# Tuning a helical minibinder against a RelE/ParE toxin

The target was a bacterial RelE/ParE family toxin from a type II toxin-antitoxin system.

Target sequence: MTFRVLFTKKAREMLRSISDRRIRAQIIQRVEKLAEEPEKQGKPLGSELAGYRSIRAVGQRYRIIYRVDRDEVQVLIIAVGIRRDRHRRDVYRLAQRLIQMGLLPPQNGGGQL

The starting design was an 89-residue minibinder with four helices: QNLSREERERRRRFYQKLEALVYEFLMKRAKEGGEEDIIAALADYNEFLEELVKFANGEISPVEFVEFFADDLGFSLEEIEALFAAAKQ

Predicted complex (target, then binder):
């Protein structure tokens, strides 16, 4: 069964806001794969978001939120995550500062939520 | 992995406060948008909860955790510092 993949108006706007054409194309290519077995891809969101699913694109840096409508045989793309550069040096310095100030635990493991 | 019970309890309280503050921030940011913006904010929150578990279990570093706030949740550096400071109080 092949699903029709549609974008909400908001999701199209989010996609268009990504200036790099190669990134937009990669997101579209990933989204187009949802036409086949969309409920076997990605992961379901929590109970408050029952019926929504998410996938990652472009090396796990973009998140796409969608829902599957079996009655209409369609996948509706709800949102495309807007991503900033993960490797900024000022973010690294902030993390170190937060550890030094005692605002962020410095080590692995320990307490479970 | 050799944390005292007292330290584990302190971290749990910190994480619980962070959960509440992140939820409030994301919902406030989404309130001027439509239903899709609220859904996206809830999805961001769900992702944050998963990332927090990874951080608490030592699966990601403190740097990676802060990067998640900046890159994936789109918080400014000032917002991140304020959130962590508020969660520690």
């Amino acid at each position: 069964m092949t699903f029709r993949v549609l974008f909400t108006k908001k999701a199209r706007e989010m996609l268009r806001s990504i200036s790099d054409r190669r990134i937009r194309a990669q997101i579209i290519q990933r989204v187009e794969k949802l036409a086949e077995e969309p409920e076997k891809q990605g992961k379901p969101l929590g109970s408050e978001l029952a019926g929504y699913r998410s996938i990652r694109a472009v090396g796990q840096r973009y998140r796409i939120i969608y829902r599957v409508d079996r009655d209409e045989v369609q996948v509706l793309i709800i949102a495309v995550g807007i991503r900033r550069d993960r490797h900024r040096r000022d973010v690294y310095r902030l993390a170190q500062r937060l550890i030094q100030m005692g605002l962020l635990p410095p080590q692995n493991g320990g307490g479970q939520l | 992995q050799n944390l005292s019970r007292e330290e584990r309890e302190r971290r749990r309280r910190f994480y619980q406060k962070l959960e509440a503050l992140v939820y409030e921030f994301l919902m406030k940011r989404a309130k001027e948008g439509g239903e899709e913006d609220i859904i996206a904010a809830l999805a961001d929150y769900n992702e944050f909860l998963e990332e927090l578990v990874k951080f608490a279990n030592g699966e990601i570093s403190p740097v990676e955790f802060v990067e998640f706030f900046a890159d994936d949740l789109g918080f400014s550096l000032e917002e991140i510092e304020a959130l962590f400071a508020a969660a520690k109080q």

Binder helix 2 lay across the target's strands, with nonpolar contacts to target Tyr52, Ile65 and Ile78 and salt bridges to nearby lysines and arginines. Helices 3 and 4 covered a largely hydrophobic stretch from target Val91 to Leu104, while helix 1 reached the target's C-terminal tail.

All structures and changes in binding described here came from computation, not experiment. Each trial was compared with the parent sequence, meaning the best design up to that point.

## Helix 3 and the target's arginines

Trial 1 made E67Y in helix 3, where the binder's glutamate rested against target Arg86 and Val91. Predicted binding was essentially unchanged, and the parent stayed. The tyrosine kept Val91, leaned on target Arg88 and hydrogen-bonded to its backbone, but lost Arg86, apparently an even exchange.

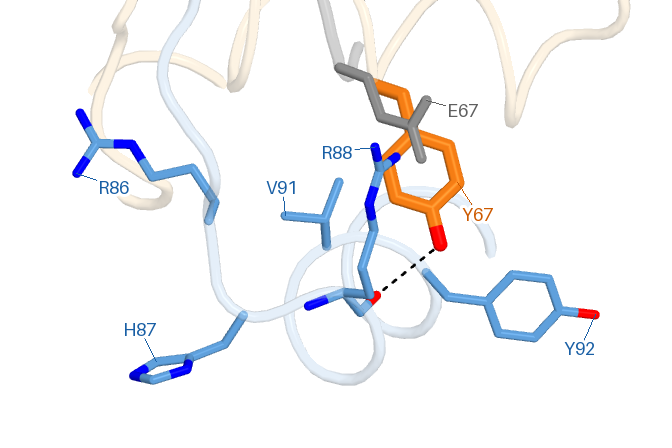
E67Y near target Arg86, Arg88 and Val91, with the old side chain in gray, the new one in orange and target residues in blue. Each close-up shows one of several predicted models, with close polar atoms joined by dashes; the text follows the consensus of the predictions, so the two can differ.

Trial 2, D71A, removed a binder aspartate that formed a salt bridge with target Arg83 and a hydrogen bond to the backbone of target Arg86. This was predicted to strengthen binding, and the variant became the parent sequence. The alanine touched Arg83, and its backbone hydrogen-bonded to that of target Arg84. Burying a carboxylate costs favorable contacts with water, so an uncharged residue may have let the backbones meet more cheaply.

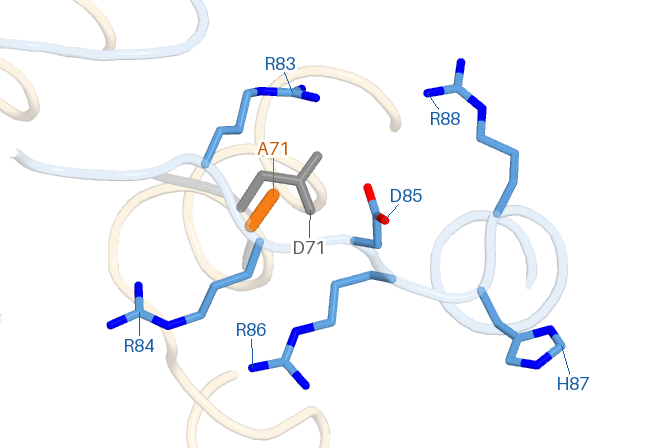
D71A beside target Arg83, Arg84 and Arg86.

In trial 3, D72E lengthened the neighboring binder aspartate, then paired with target Arg83. The modelled interaction stayed about the same, so Asp72 was kept. Glutamate reached target Arg56 as well as Arg83, but the added salt bridge brought no net gain, perhaps because some peripheral contacts faded.

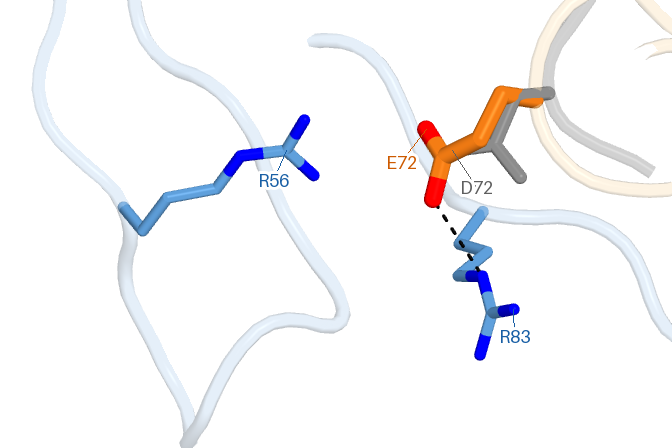
D72E with target Arg56 and Arg83.

## The hydrophobic patches and their edges

Trial 4 tested I39D in helix 2, where the binder's isoleucine nestled among target Leu49, Tyr52, Ile65 and Ile78. Predicted binding was sharply reduced, and the substitution was dropped. No reliable bound arrangement emerged, plausibly because a charge had been placed in a hydrophobic patch.

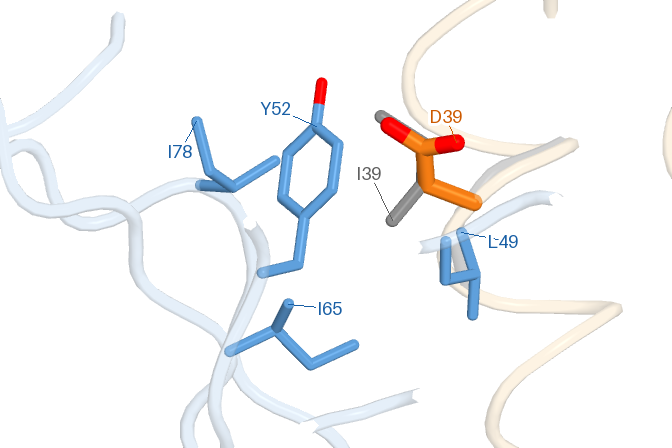
I39D overlaid on the parent's pose, among target Leu49, Tyr52, Ile65 and Ile78.

Trial 5 combined D44E+V66Y+F84M. Binder Asp44 paired with target Arg63, Val66 sat against target Val91, Leu94 and Ala95, and Phe84 contacted target Leu98 and Leu104. The set was computed to be highly unfavorable and was discarded. The variant could not be placed with confidence. Crowding by tyrosine in a valine-sized space was one possibility, though no substitution was tested alone.

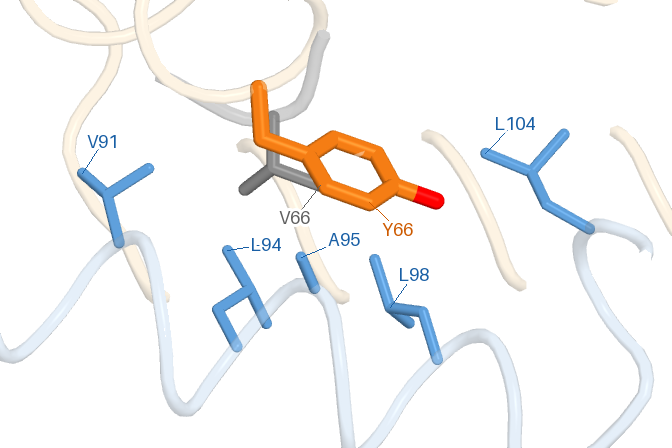
V66Y facing target Val91, Leu94 and Ala95.

Trial 6 made L3W+F75R+F84W. Binder Leu3 touched target Gly110, Phe75 grazed target Arg86, and Phe84 again lay against the target leucines. The modelled interaction got much weaker, leaving the parent in place and no trustworthy complex to inspect. A larger ring at 84 might have clashed, or the new arginine might have been repelled by the target's own.

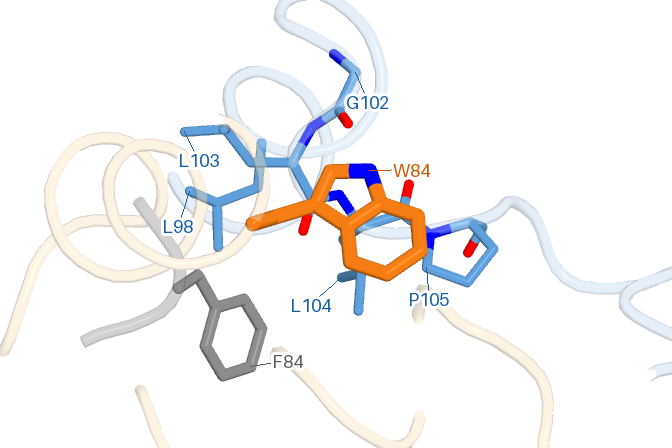
F84W overlaid on the parent's pose, near target Leu98, Leu103 and Leu104.

Trial 7 revisited binder Ile39 and its hydrophobic patch with I39M. This was predicted to weaken binding and was not kept. Methionine retained target Leu49, Tyr52 and Ile78 but not Ile65, and new hydrogen bonds elsewhere on helix 2 did not compensate. Taken with I39D, this suggested that the site favored isoleucine's compact, branched shape as well as its hydrophobicity.

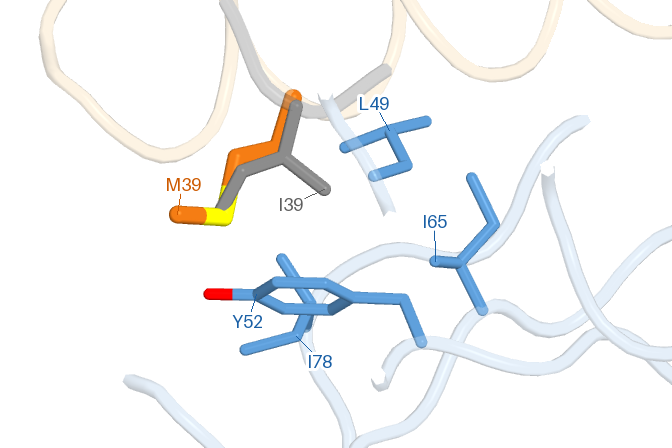
I39M with target Leu49, Tyr52, Ile65 and Ile78.

In trial 8, E81D shortened a helix 4 glutamate that formed a salt bridge with target Arg97 and touched target Leu98. Predicted binding hardly moved, and Glu81 remained. The aspartate gave up both partners and met target Leu94 instead, suggesting that this salt bridge contributed little.

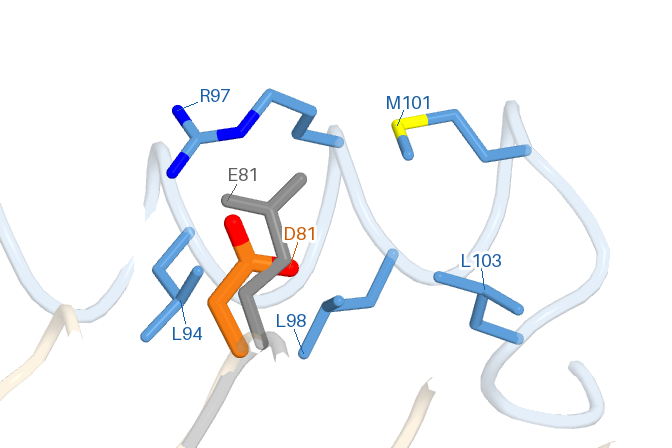
E81D near target Leu94, Arg97 and Leu98.

Trial 9, F65E, replaced a helix 3 phenylalanine that lay against target Leu104. It was expected to hurt binding severely and was rejected. The model found no convincing pose. Glutamate is a poor partner for leucine, and losing the ring may also have loosened the binder's own core.

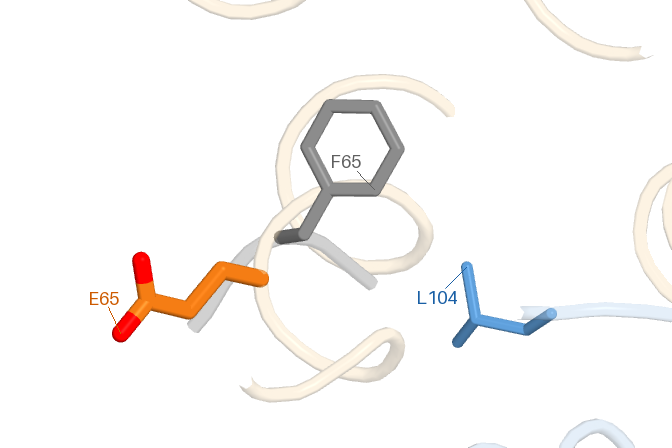
F65E overlaid on the parent's pose, beside target Leu104.

Trial 10 combined L3F+E36N+A70D. Binder Leu3 contacted target Gly110, Glu36 rested on target Lys10 and Ile78, and Ala70 touched target Arg86 with a backbone hydrogen bond. Predicted binding was reduced, so the parent stood. Phe3 only brushed target Gly111, Asn36 lost Lys10, and Asp70 exchanged Arg86 for nonpolar target Val91. Any of these shifts could have contributed.

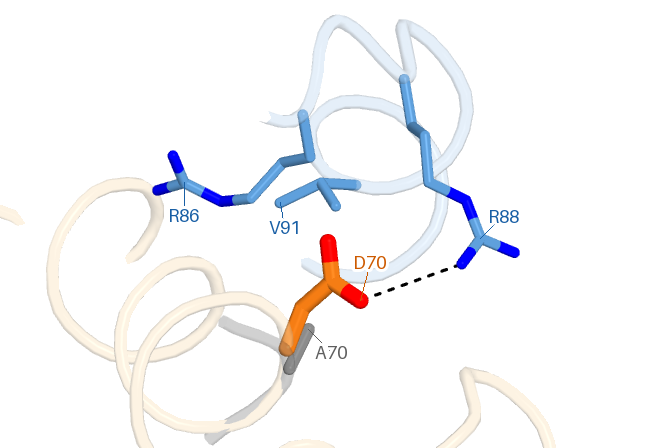
A70D with target Arg86, Arg88 and Val91.

Trial 11 made A43K in helix 2, where the binder's alanine sat against target Ile65 and had a backbone hydrogen bond with target Arg63. It was computed to be strongly unfavorable and was set aside. No dependable pose resulted; a long, positive side chain probably fitted badly in a close-packed spot beside an arginine.

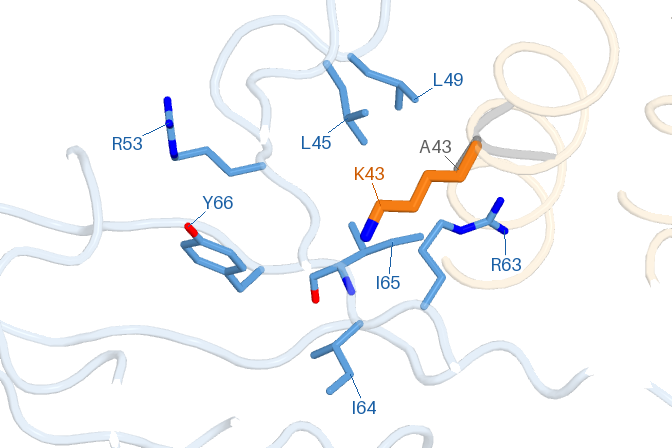
A43K overlaid on the parent's pose, near target Leu45, Arg63 and Ile65.

In trial 12, I80Y replaced the helix 4 isoleucine that met target Leu94. The modelled interaction became far weaker, and Ile80 stayed. With the binder's placement uncertain, contacts offered no explanation, but tyrosine may have been too bulky to fit between the helices.

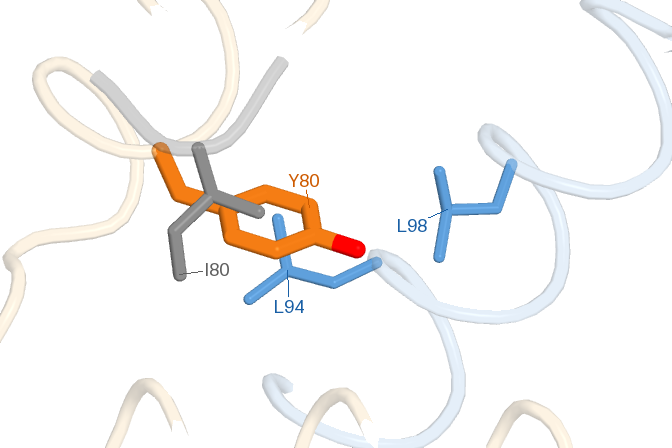
I80Y beside target Leu94 and Leu98.

## Along helix 2 and around the rim

Trial 13, E35G, removed a binder side chain that only skimmed target Tyr52. Predicted binding was about the same, and the parent was retained. The glycine made no lasting target contact, consistent with a position that had contributed little.

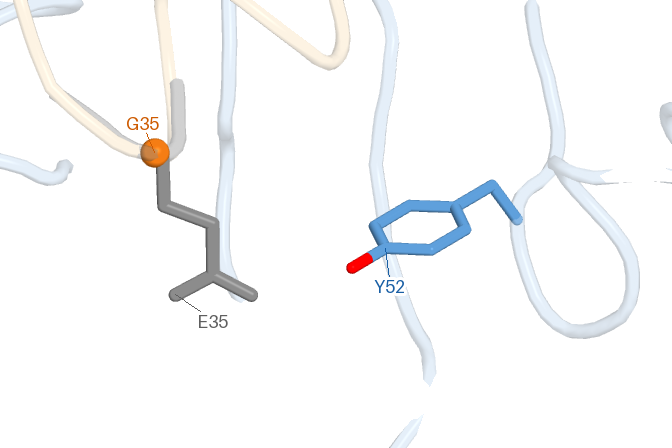
E35G next to target Tyr52.

Trial 14 joined D37A+A40V+A71L. Binder Asp37 formed a salt bridge with target Lys10, Ala40 lightly touched target Arg63, Ile65 and Ala79, and Ala71 met target Arg83 and Arg84. The set was computed to be neutral and was not adopted. Ala37 lost the salt bridge, Val40 remained marginal, and Leu71 kept the backbone bond to Arg84 while adding target Arg86. Position 71 thus seemed to have room for more than alanine, although gains and losses could have cancelled.

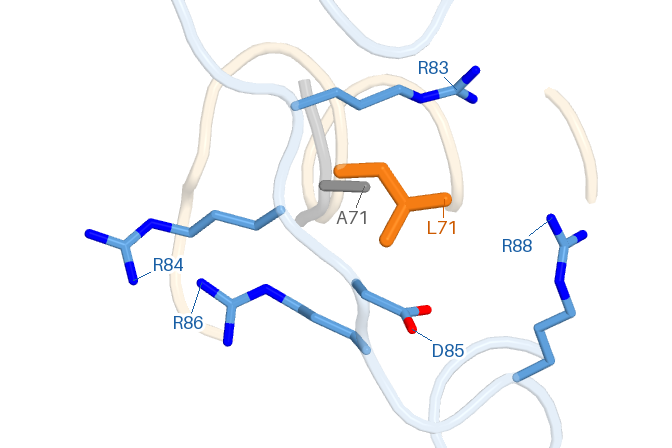
A71L with target Arg83, Arg84 and Arg86.

Trial 15 made Y23F+E36A+A85P. Binder Tyr23 grazed target Glu48, Glu36 contacted target Lys10 and Ile78, and Ala85 touched target Leu103. Together they were predicted to weaken binding and were dropped. Phe23 made no steady contact, Ala36 lost Ile78, and Pro85 scarcely reached Leu103. Proline may have disturbed helix 4, but the trimming of Glu36 was also a candidate.

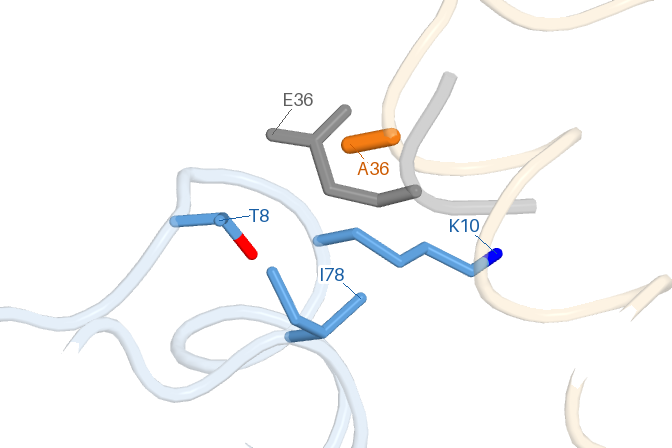
E36A near target Thr8, Lys10 and Ile78.

Trial 16 changed binder Ala85 alone, making A85R beside target Leu103. Predicted binding was improved, and this variant became the parent sequence. Arginine touched the same leucine and gained no new partner. Its long aliphatic stem may have covered Leu103 more fully, but the contacts did not settle the reason.

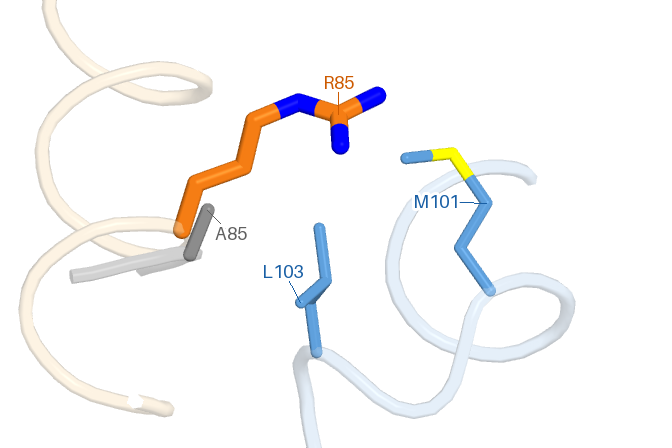
A85R with target Met101 and Leu103.

Trial 17 combined E7Y+A40I+E67W. Binder Glu7 had no steady target contact, Ala40 had a backbone hydrogen bond with target Arg63, and Glu67 in this parent paired with target Arg83. The modelled interaction got stronger, and all three substitutions were carried forward. Tyr7 still had no partner, but Ile40 reached target Met14 and Ala79, and Trp67 lay against target Arg86, Arg88 and Val91. Added nonpolar contact was a plausible cause, as an indole ring suits both valine and arginine stems. No single substitution could be credited, and the earlier tyrosine at 67 had shown that a ring alone need not help.

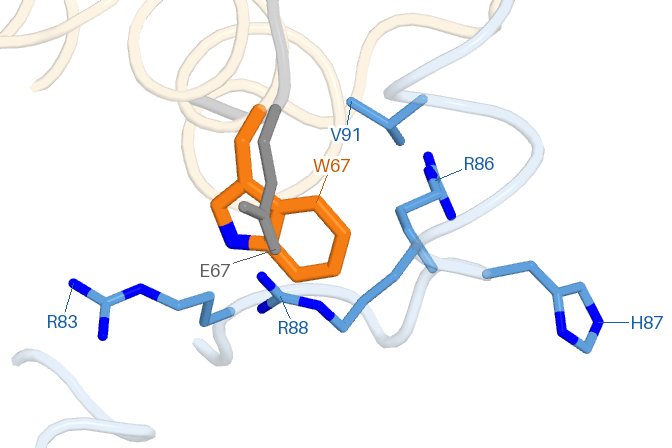
E67W among target Arg83, Arg86, Arg88 and Val91.

Trial 18 made A43V, enlarging the binder alanine that faced target Ile65. Predicted binding was effectively unchanged, so Ala43 stayed. Valine added contacts with target Leu45 and Arg63. The site apparently accepted a modest nonpolar enlargement, unlike lysine, without rewarding it.

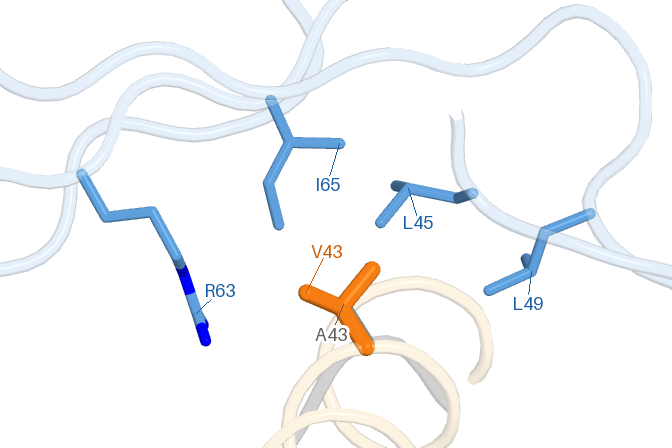
A43V with target Leu45, Arg63 and Ile65.

## The whole interface

The best design was the one from trial 17, carrying E7Y+A40I+E67W+D71A+A85R. Its interface was modelled with confidence, and it was predicted to bind far more strongly than the starting design.

Final sequence: QNLSREYRERRRRFYQKLEALVYEFLMKRAKEGGEEDIIIALADYNEFLEELVKFANGEISPVEFVWFFAADLGFSLEEIEALFRAAKQ

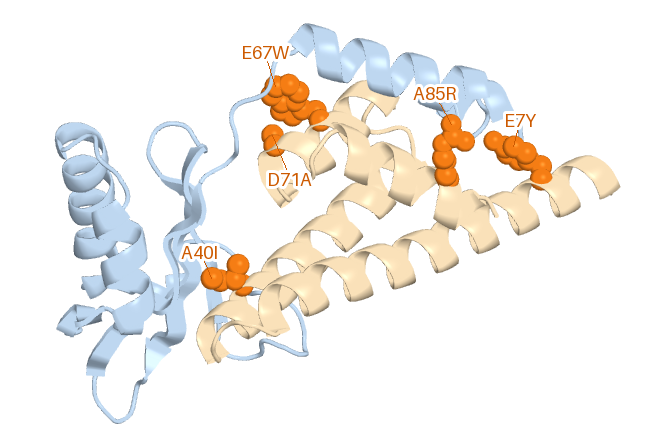
The final complex, with the target in pale blue, the binder in pale orange and side chains that differ from the start as orange spheres.

The predictions favored well-fitted hydrophobic side chains on two target surfaces. Against the strands, they preferred isoleucine at binder position 39 and a small nonpolar residue at 43. Against target Val91 through Leu104, they supported keeping binder Phe65 and Ile80, and less directly Val66 and Phe84, which were changed only in combinations.

Beside the target's arginine-rich loop, the predictions favored an uncharged residue at binder position 71, with its backbone bonded to target Arg84. They also favored binder Arg85 over target Leu103 and, as part of a set, Ile40 and Trp67. Acidic binder residues such as Asp44, Glu47 and Asp72 complemented the target's arginines, but adding or removing a peripheral salt bridge did not reliably change predicted binding. What the predictions most clearly disfavored was charge at binder positions 39, 43 and 65, and a bulky ring at 80.